The surface that this nanobody covered on a putative acyl-CoA binding protein from Trypanosoma was mostly helical, combining aliphatic and aromatic side chains with several lysines and an arginine-bearing loop.

Target sequence: MVEETLDEKFQRLSKTLGVKATRPRMSIQTKLDLYGLWHQATGGPVKTPKPSRVNVVASTKWNARKKYEKLSKDEAKRKFVELAEKVVPPSNL

Starting nanobody sequence: EVQLVESGGGLVKPGGSLRLSCAASGFTLSDNFNFWFRQAPGKEREFVSAIDDEGNTYYADSVKGRFTISRDNAKNSLYLQMNSLRAEDTAVYYCVTMDVTPSTLDFYWGQGTLVTVSS

In silico complex, binder last:
């Protein structure tokens, strides 16, 4: 039996959650946490200054990433997989 | 193509009520986060209310207890029941949806419907 690596889990779960047909239902906070963790894991800490609160789009993206800015990329990847595994069924056949 | 079309705006006296509607096409509202935002003359757009894909509802403090957001999944439509209206509720109201995946976060906005609260 072959065990998935962390990178393999990250890619698989990212794909499952990115595809509408396979995406499970989850809370808005969980979706934003997965977004923030994904960007921290792939791109590192947000580097732009805090946007104006009236720019709702920019603020939402920034806040989601800012939450995890102190995690290393590897720590963010592990947290992403941990959270994603709580919402993606363990066997989808 | 994603489209959000608001309706139900108009002129109403203080203390009155209005019900806003938003018909969605090109996507399913119940798979997404749905919002009402408003923009008063000379001001920035502000959050009013939201309903998530699980049906949980959220309100700005300024409207809590007076406004009720709802969604009809069969009609793919979003609603805002506005009661006890005040002059400061005068604004263009926008239906908004947010789709979030691990890599993307997109907002889609309707054209807006004008609500005027005046004596």
């Amino acid at each position: 039996m072959v065990e998935e690596t962390l990178d393999e889990k990250f890619q698989r779960l990212s794909k499952t959650l990115g595809v509408k047909a396979t995406r499970p239902r989850m809370s808005i906070q969980t979706k934003l946490d997965l977004y923030g963790l994904w960007h921290q894991a792939t791109g590192g800490p947000v580097k732009t200054p805090k946007p104006s609160r009236v720019n709702v789009v920019a603020s939402t993206k920034w806040n989601a990433r800012k939450k995890y800015e102190k995690l290393s990329k590897d720590e963010a990847k592990r947290k992403f997989v941990e959270l994603a595994e709580k919402v993606v069924p363990p066997s989808n056949l | 193509e994603v489209q959000l079309v608001e309706s139900g705006g108009g002129l109403v006296k203080p203390g009155g009520s209005l019900r806003l509607s938003c018909a969605a096409s090109g996507f399913t509202l119940s798979d997404n986060f749905n919002f009402w935002f408003r923009q008063a003359p000379g001001k920035e757009r502000e959050f009013v209310s939201a309903i998530d894909d699980e049906g949980n509802t959220y309100y700005a403090d300024s409207v809590k207890g007076r406004f009720t957001i709802s969604r009809d999944n069969a009609k793919n439509s979003l609603y805002l029941q506005m009661n006890s209206l005040r002059a400061e509720d005068t604004a263009v109201y926008y239906c908004v949806t947010m789709d979030v995946t691990p890599s993307t976060l997109d907002f889609y906005w309707g054209q807006g419907t004008l609500v005027t609260v005046s004596s």

Numbering runs sequentially along each chain and follows no antibody scheme. All structures and binding effects here came from computation rather than experiment.

The binder's CDR3 made most of the starting interface. Its V100 lay against target K31, L32 and Y35, its P102 met target L17, W38 and F80, and its D99 paired with target R23. Each variant was built on the baseline, the best design up to that point, and compared with it.

The D99N+F107D variant's predicted grip on the target was looser than before. Neutral N99 gave up the salt bridge to target R23, while D107 reached only target V57, where phenylalanine had covered V56 too. Either removing a charge pair or placing a carboxylate beside valines could have been responsible, and the start remained the baseline.

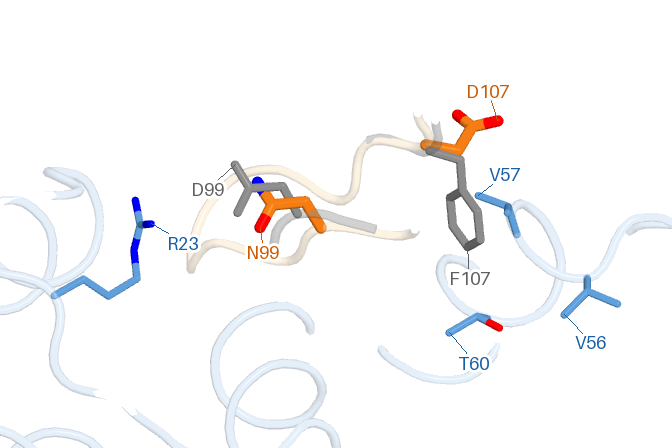
D99N+F107D near target R23, V56, V57 and T60, with old side chains in gray, new ones in orange and target residues in blue. In every panel, a dashed line is a polar contact in that particular model; the text counts only contacts that most of the models share.

D99E was predicted to be beneficial for binding, and it entered the baseline. Glutamate preserved the salt bridge to target R23, although binder T101 lost contact with target G18. Since the charge was unchanged, the extra methylene probably let the carboxylate meet the arginine more comfortably.

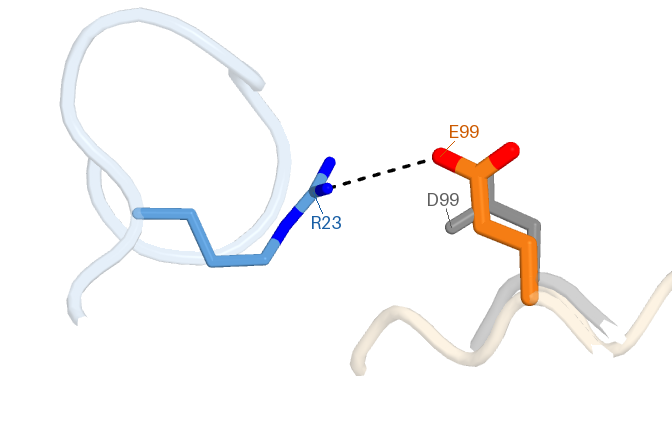
D99E, shown with target R23.

The D31W variant, set against the baseline, was modelled as a roughly equivalent binder. In CDR1, D31 had by now formed a salt bridge with target R25. Tryptophan rested against that arginine and made a backbone hydrogen bond to target K31, perhaps offsetting the lost charge pair. D31 was retained.

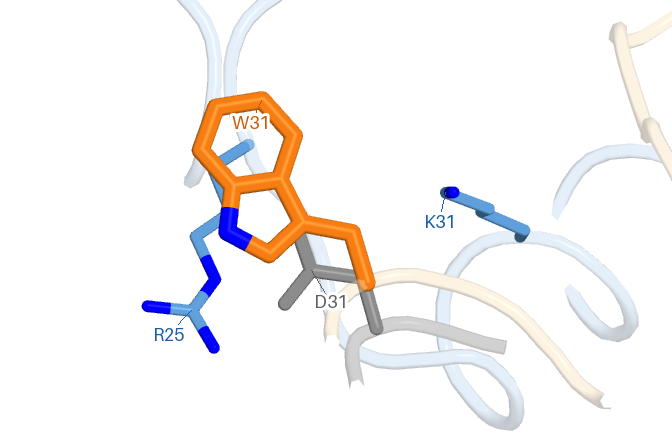
D31W beside target R25 and K31.

P102L+T104W was a large predicted loss for binding. In the baseline, P102 sat against target L17, W38 and F80, while T104 only grazed target Y35. The variant could not be placed reliably on the target, so no new contacts explained the result. Losing proline's backbone constraint or adding a bulky indole may have disturbed CDR3.

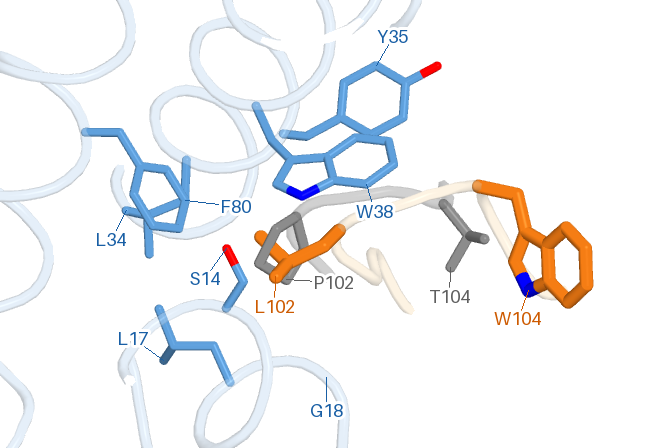
P102L+T104W among target S14, L17, G18, L34, Y35, W38 and F80.

With F33M+T101Y, the nanobody was expected to bind better, and both substitutions were carried forward. T101 had only skimmed the surface, whereas tyrosine lay against target G18, K20 and R23, and the backbone of binder V100 gained a hydrogen bond to that arginine. In CDR1, M33 kept little of phenylalanine's contact with target I28, and N32 lost a hydrogen bond to target K31. Aromatic rings pack well along lysine and arginine side chains, making tyrosine a plausible contributor, but neither substitution was made alone.

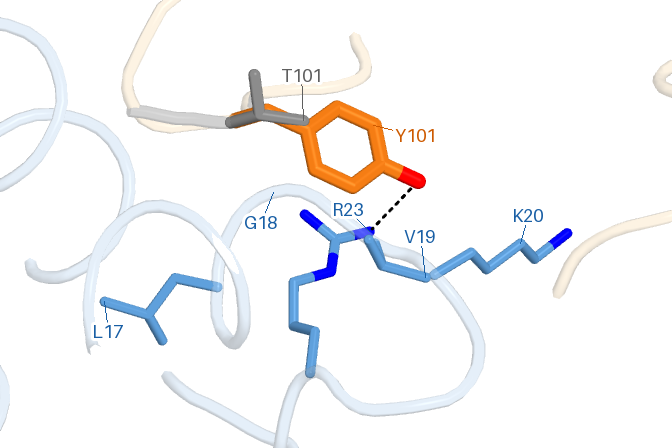
T101Y with target L17, G18, V19, K20 and R23.

The modelled interaction with the target benefited from D52L+T104S, which became the baseline. In CDR2, D52 had made no lasting contact, but leucine reached target I28, a natural hydrophobic partner. S104, like threonine, only brushed target Y35. Binder T28, N32 and M33 gained contacts with target R25, K31 and T60, respectively, while others lapsed, including binder F37 against target V56. The new packing may have helped, though its effect could not be separated from the serine's.

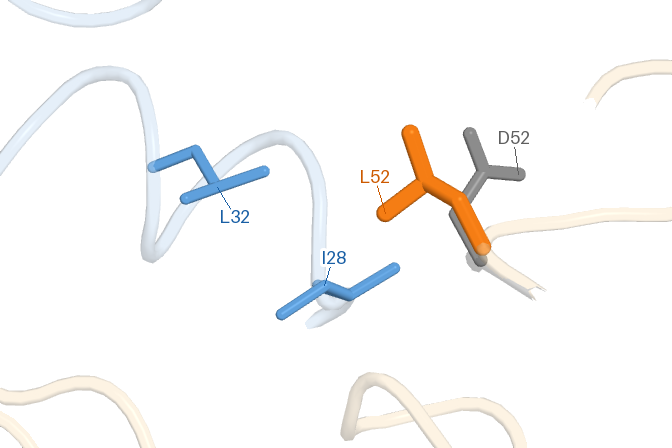
D52L near target I28 and L32, with the old binder superimposed on the new pose.

The V100F+F107A variant's computed grip was far looser than the baseline's. V100 had nestled among target I28, K31, L32 and Y35, with its backbone bonded to target R23. Phenylalanine lacked that bond and shifted toward target T60 and K61, while A107 no longer reached target V57. Binder S103 also lost its backbone hydrogen bond to target H39, suggesting that the pair had unseated the loop.

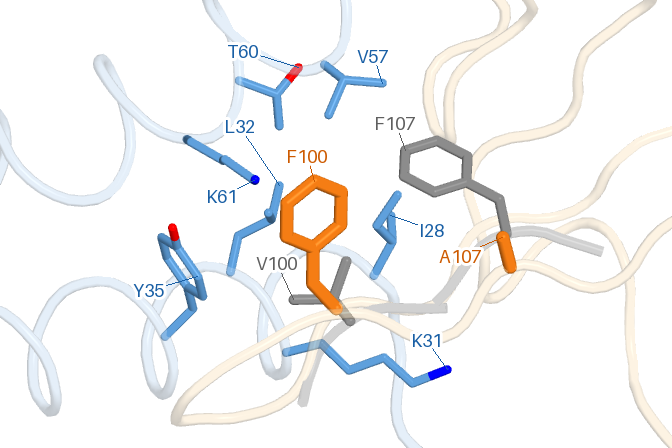
V100F+F107A with target I28, K31, L32, Y35, V57, T60 and K61.

Y101H was predicted to be highly detrimental to binding. Histidine still touched target R23 and hydrogen-bonded to it, but it gave up tyrosine's contacts with target G18 and K20, and binder V100 lost its backbone bond to the arginine. This single substitution suggested that the larger ring's coverage was worth more than a new hydrogen bond.

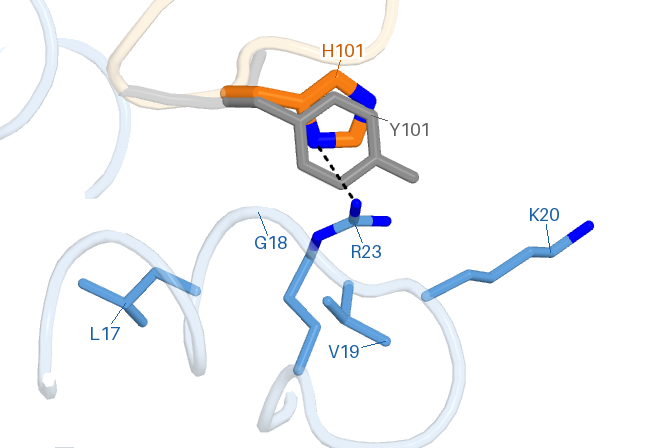
Y101H beside target L17, G18, V19, K20 and R23.

The L52V+V100W variant was modelled as a much weaker binder than the baseline. The shorter V52 scarcely reached target I28. W100 kept the backbone bond to target R23 and spread onto target L17, M26 and L34, but left target I28, L32 and Y35, which valine had covered. The new contacts apparently did not make up for those surrendered at the two positions.

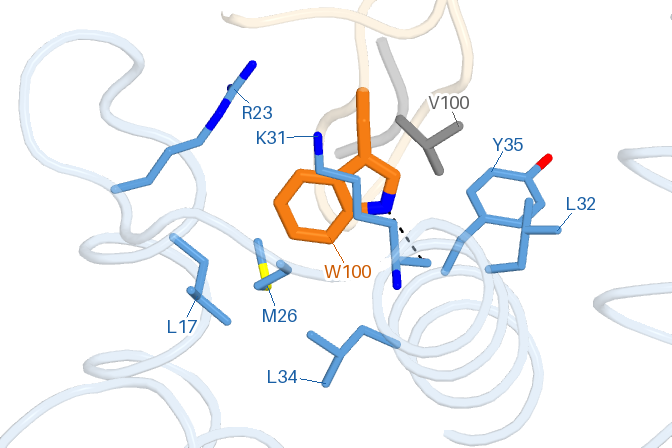
V100W among target L17, R23, M26, K31, L32, L34 and Y35.

N32R+S103M was a large loss for computed binding. N32 had hydrogen-bonded to target K31, whereas arginine brought a positive charge close to target K20. M103 retained serine's contact with target W38 and its backbone bond to target H39. Charge repulsion was one plausible cause, but methionine's bulk could also have mattered.

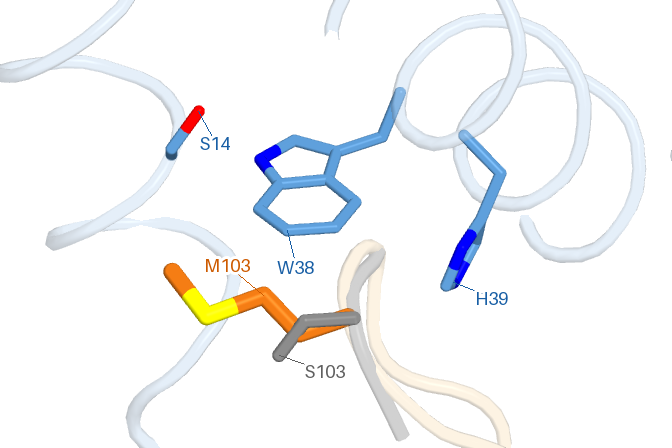
S103M with target S14, W38 and H39.

With S30F+S103Q, the nanobody was expected to bind far worse. S30 had hardly touched the target, and phenylalanine now leaned on target R25. Q103 kept serine's contacts and added a hydrogen bond to the backbone of target S14. These local gains did not explain the outcome, although binder T28, N32 and M33 all lost contacts, hinting at a displaced CDR1.

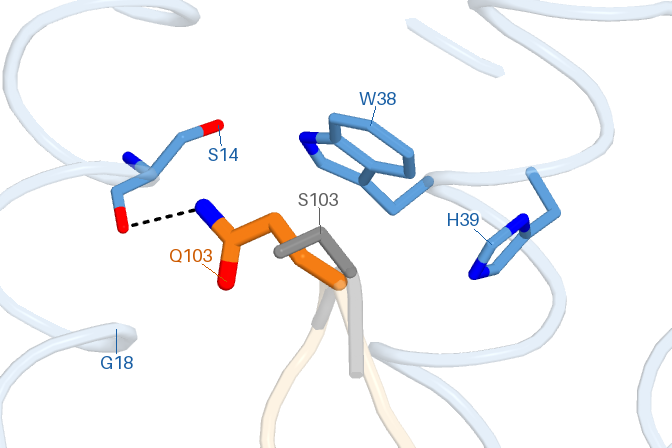
S103Q near target S14, G18, W38 and H39.

The predicted interaction with the target was essentially unaffected by Y108W. Tyrosine had made only glancing contact with target K20, and tryptophan found no stable partner. This end of CDR3 seemed too peripheral for an exchange of aromatic rings to matter, and the baseline kept Y108.

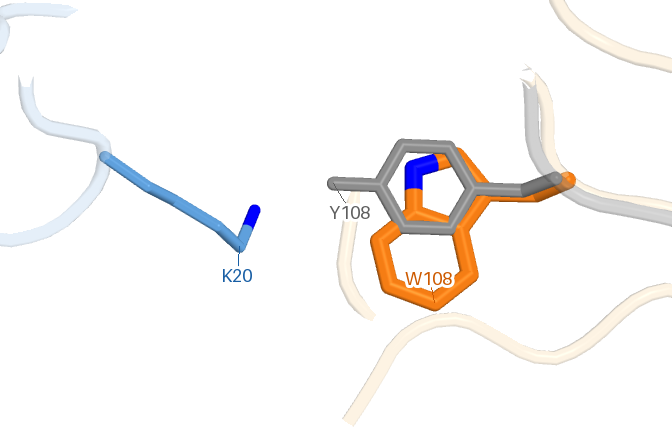
Y108W, shown with target K20.

The D31T+L52P variant's modelled grip was much looser than before. T31 still touched target R25 and kept the backbone bond to target K31, but lost aspartate's salt bridge to that arginine and its contact with target M26. P52 retained little of leucine's packing against target I28. Because D31W had earlier shed the same salt bridge at no clear cost, proline in CDR2 was the likelier culprit, though it was not tested alone.

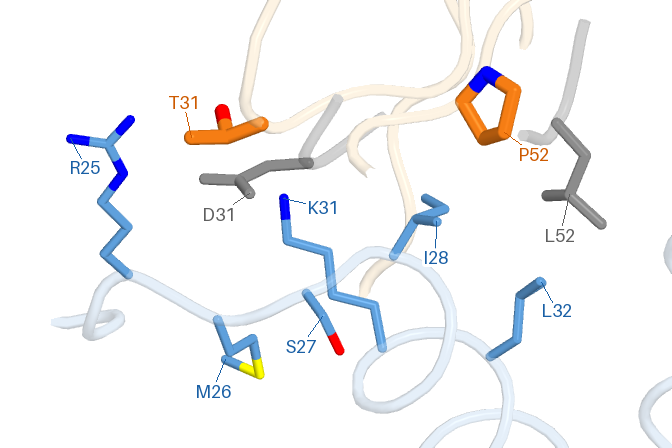
D31T+L52P with target R25, M26, S27, I28, K31 and L32.

S103L was predicted to be strongly detrimental relative to the baseline. Leucine touched target G18 as well as W38, but the backbone bond to target H39 disappeared. Further along the loop, binder E99 lost its salt bridges to target R23 and K31, and binder V100 lost its backbone bond. Despite a new pairing of binder D106 with target R23, the larger side chain appeared to have pushed CDR3 into a poorer position.

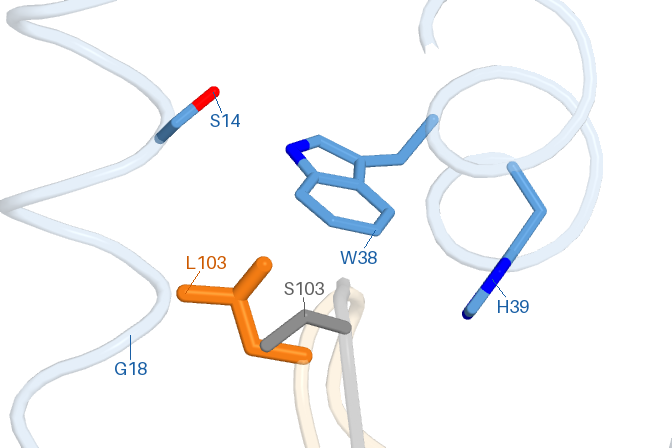
S103L beside target S14, G18, W38 and H39.

The P102F variant, set against the baseline, was computed to be a far weaker binder. Phenylalanine kept proline's partners, target L17, W38 and F80, and added target S14, G18 and L34, yet lost the backbone hydrogen bond to target H39. Proline's compact, rigid ring probably held the loop in a shape that broader hydrophobic contact could not replace.

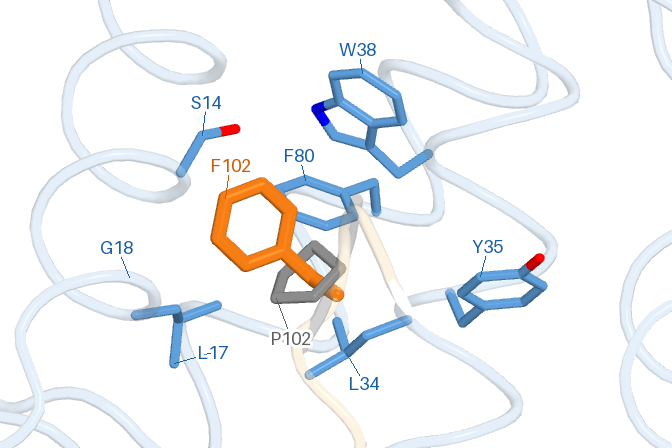
P102F among target S14, L17, G18, L34, Y35, W38 and F80.

M33K+Y101T was a heavy predicted loss for binding. K33 gave up methionine's contact with target T60 and only grazed target I28. Threonine, back at position 101, merely skirted the patch around target G18 and R23 where tyrosine had lain. This agreed with Y101H, although adding a lysine near an already basic surface may have contributed.

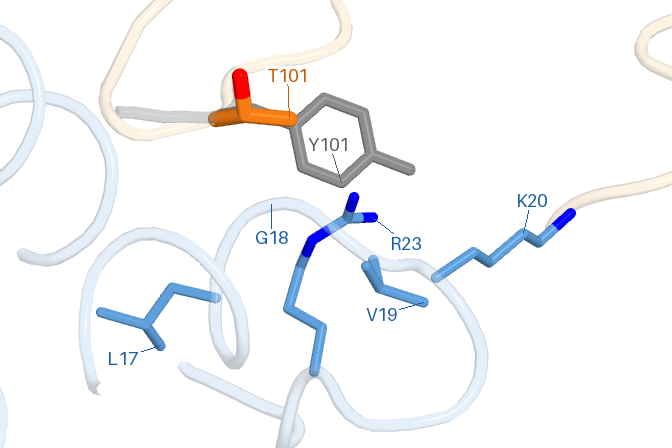
Y101T with target L17, G18, V19, K20 and R23.

With V100E+F107Y, the nanobody was expected to bind much worse. No trustworthy bound arrangement emerged, so only the old contacts offered clues. V100 had occupied a largely nonpolar site including target I28, L32 and Y35, where burying a carboxylate would probably be costly. Tyrosine's added hydroxyl, on the ring that had met target V57, was a milder change but could not be ruled out.

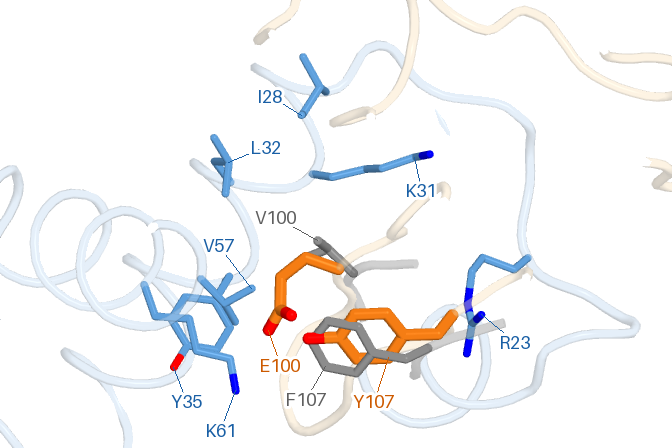
V100E+F107Y near target R23, I28, K31, L32, Y35, V57 and K61.

The computed interaction with the target suffered badly in the S30D+M33R variant. Replacing a nearly uninvolved serine, D30 formed a salt bridge with target R25. R33 lay against target I28 instead of T60, and binder L52 lost its own contact with that isoleucine. Arginine may have displaced leucine from its hydrophobic partner, at a cost the new salt bridge could not repay.

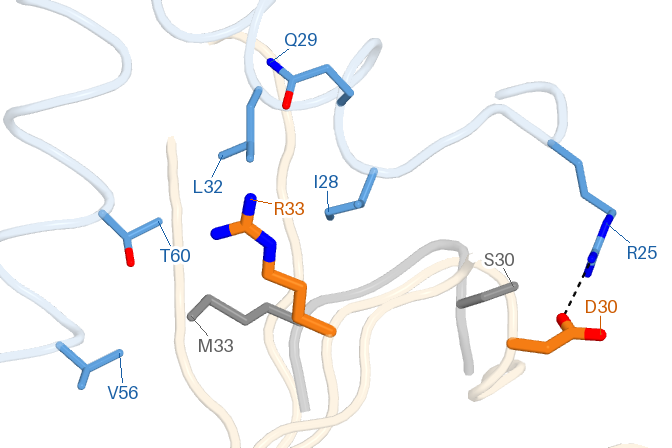
S30D+M33R with target R25, I28, Q29, L32, V56 and T60.

The N32W+S103L variant's predicted grip was far looser than the baseline's. N32 had hydrogen-bonded to target K31, and S103 had engaged target W38 and H39, but the variant's placement was too uncertain to assign new contacts. S103L had been very damaging alone and could have sufficed here, leaving tryptophan's effect unknown.

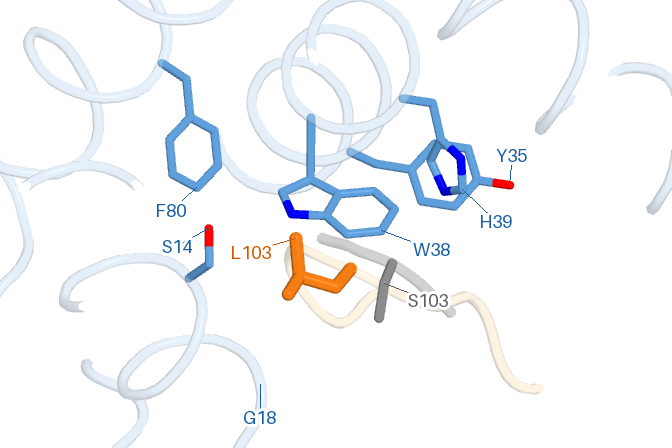
S103L among target S14, G18, Y35, W38, H39 and F80.

The best design overall was the baseline carrying F33M+D52L+D99E+T101Y+T104S. Its predicted binding was far better than the start's, and its interface was modelled with confidence.

Final nanobody sequence: EVQLVESGGGLVKPGGSLRLSCAASGFTLSDNMNFWFRQAPGKEREFVSAILDEGNTYYADSVKGRFTISRDNAKNSLYLQMNSLRAEDTAVYYCVTMEVYPSSLDFYWGQGTLVTVSS

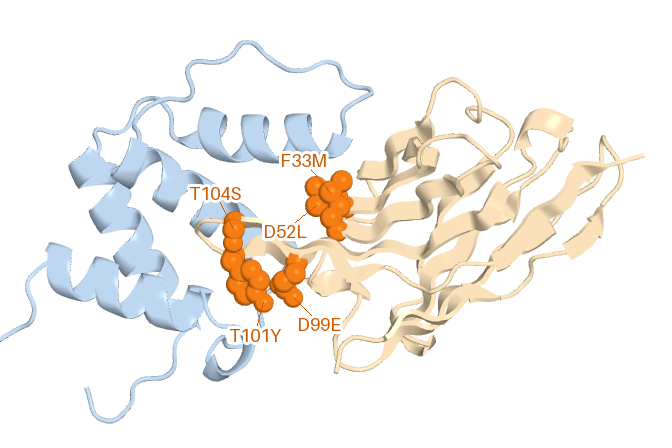
The whole final complex, with the target in pale blue, the binder in pale orange and side chains that differ from the start as orange spheres.

Against this target, the predictions favored a closely fitted CDR3, with binder positions 99 to 103 carrying the interface. They preferred glutamate to aspartate at 99, opposite target R23 and K31, and a broad tyrosine ring at 101, across target G18, K20 and R23. The neighbors did best when compact: valine at 100 against target I28, L32 and Y35, then proline at 102 and serine at 103 against target W38, both with backbone bonds to target H39.

Around that core, the favored design placed hydrophobic L52, M33 and F107 against target I28, T60 and V57, respectively, and neutral, polar N32 beside target K31. Evidence for these positions, as for V100, came only from paired substitutions. Binder positions 31 and 108 accepted tryptophan without benefit.

The predictions argued against enlarging binder positions 102 and 103 or shrinking 101 and, less directly, against bulk or charge at 100, small residues at 107 and positive charges at 32 or 33. Above all, they favored side chains that fitted while preserving the loop's backbone hydrogen bonds over those that simply touched more of the target.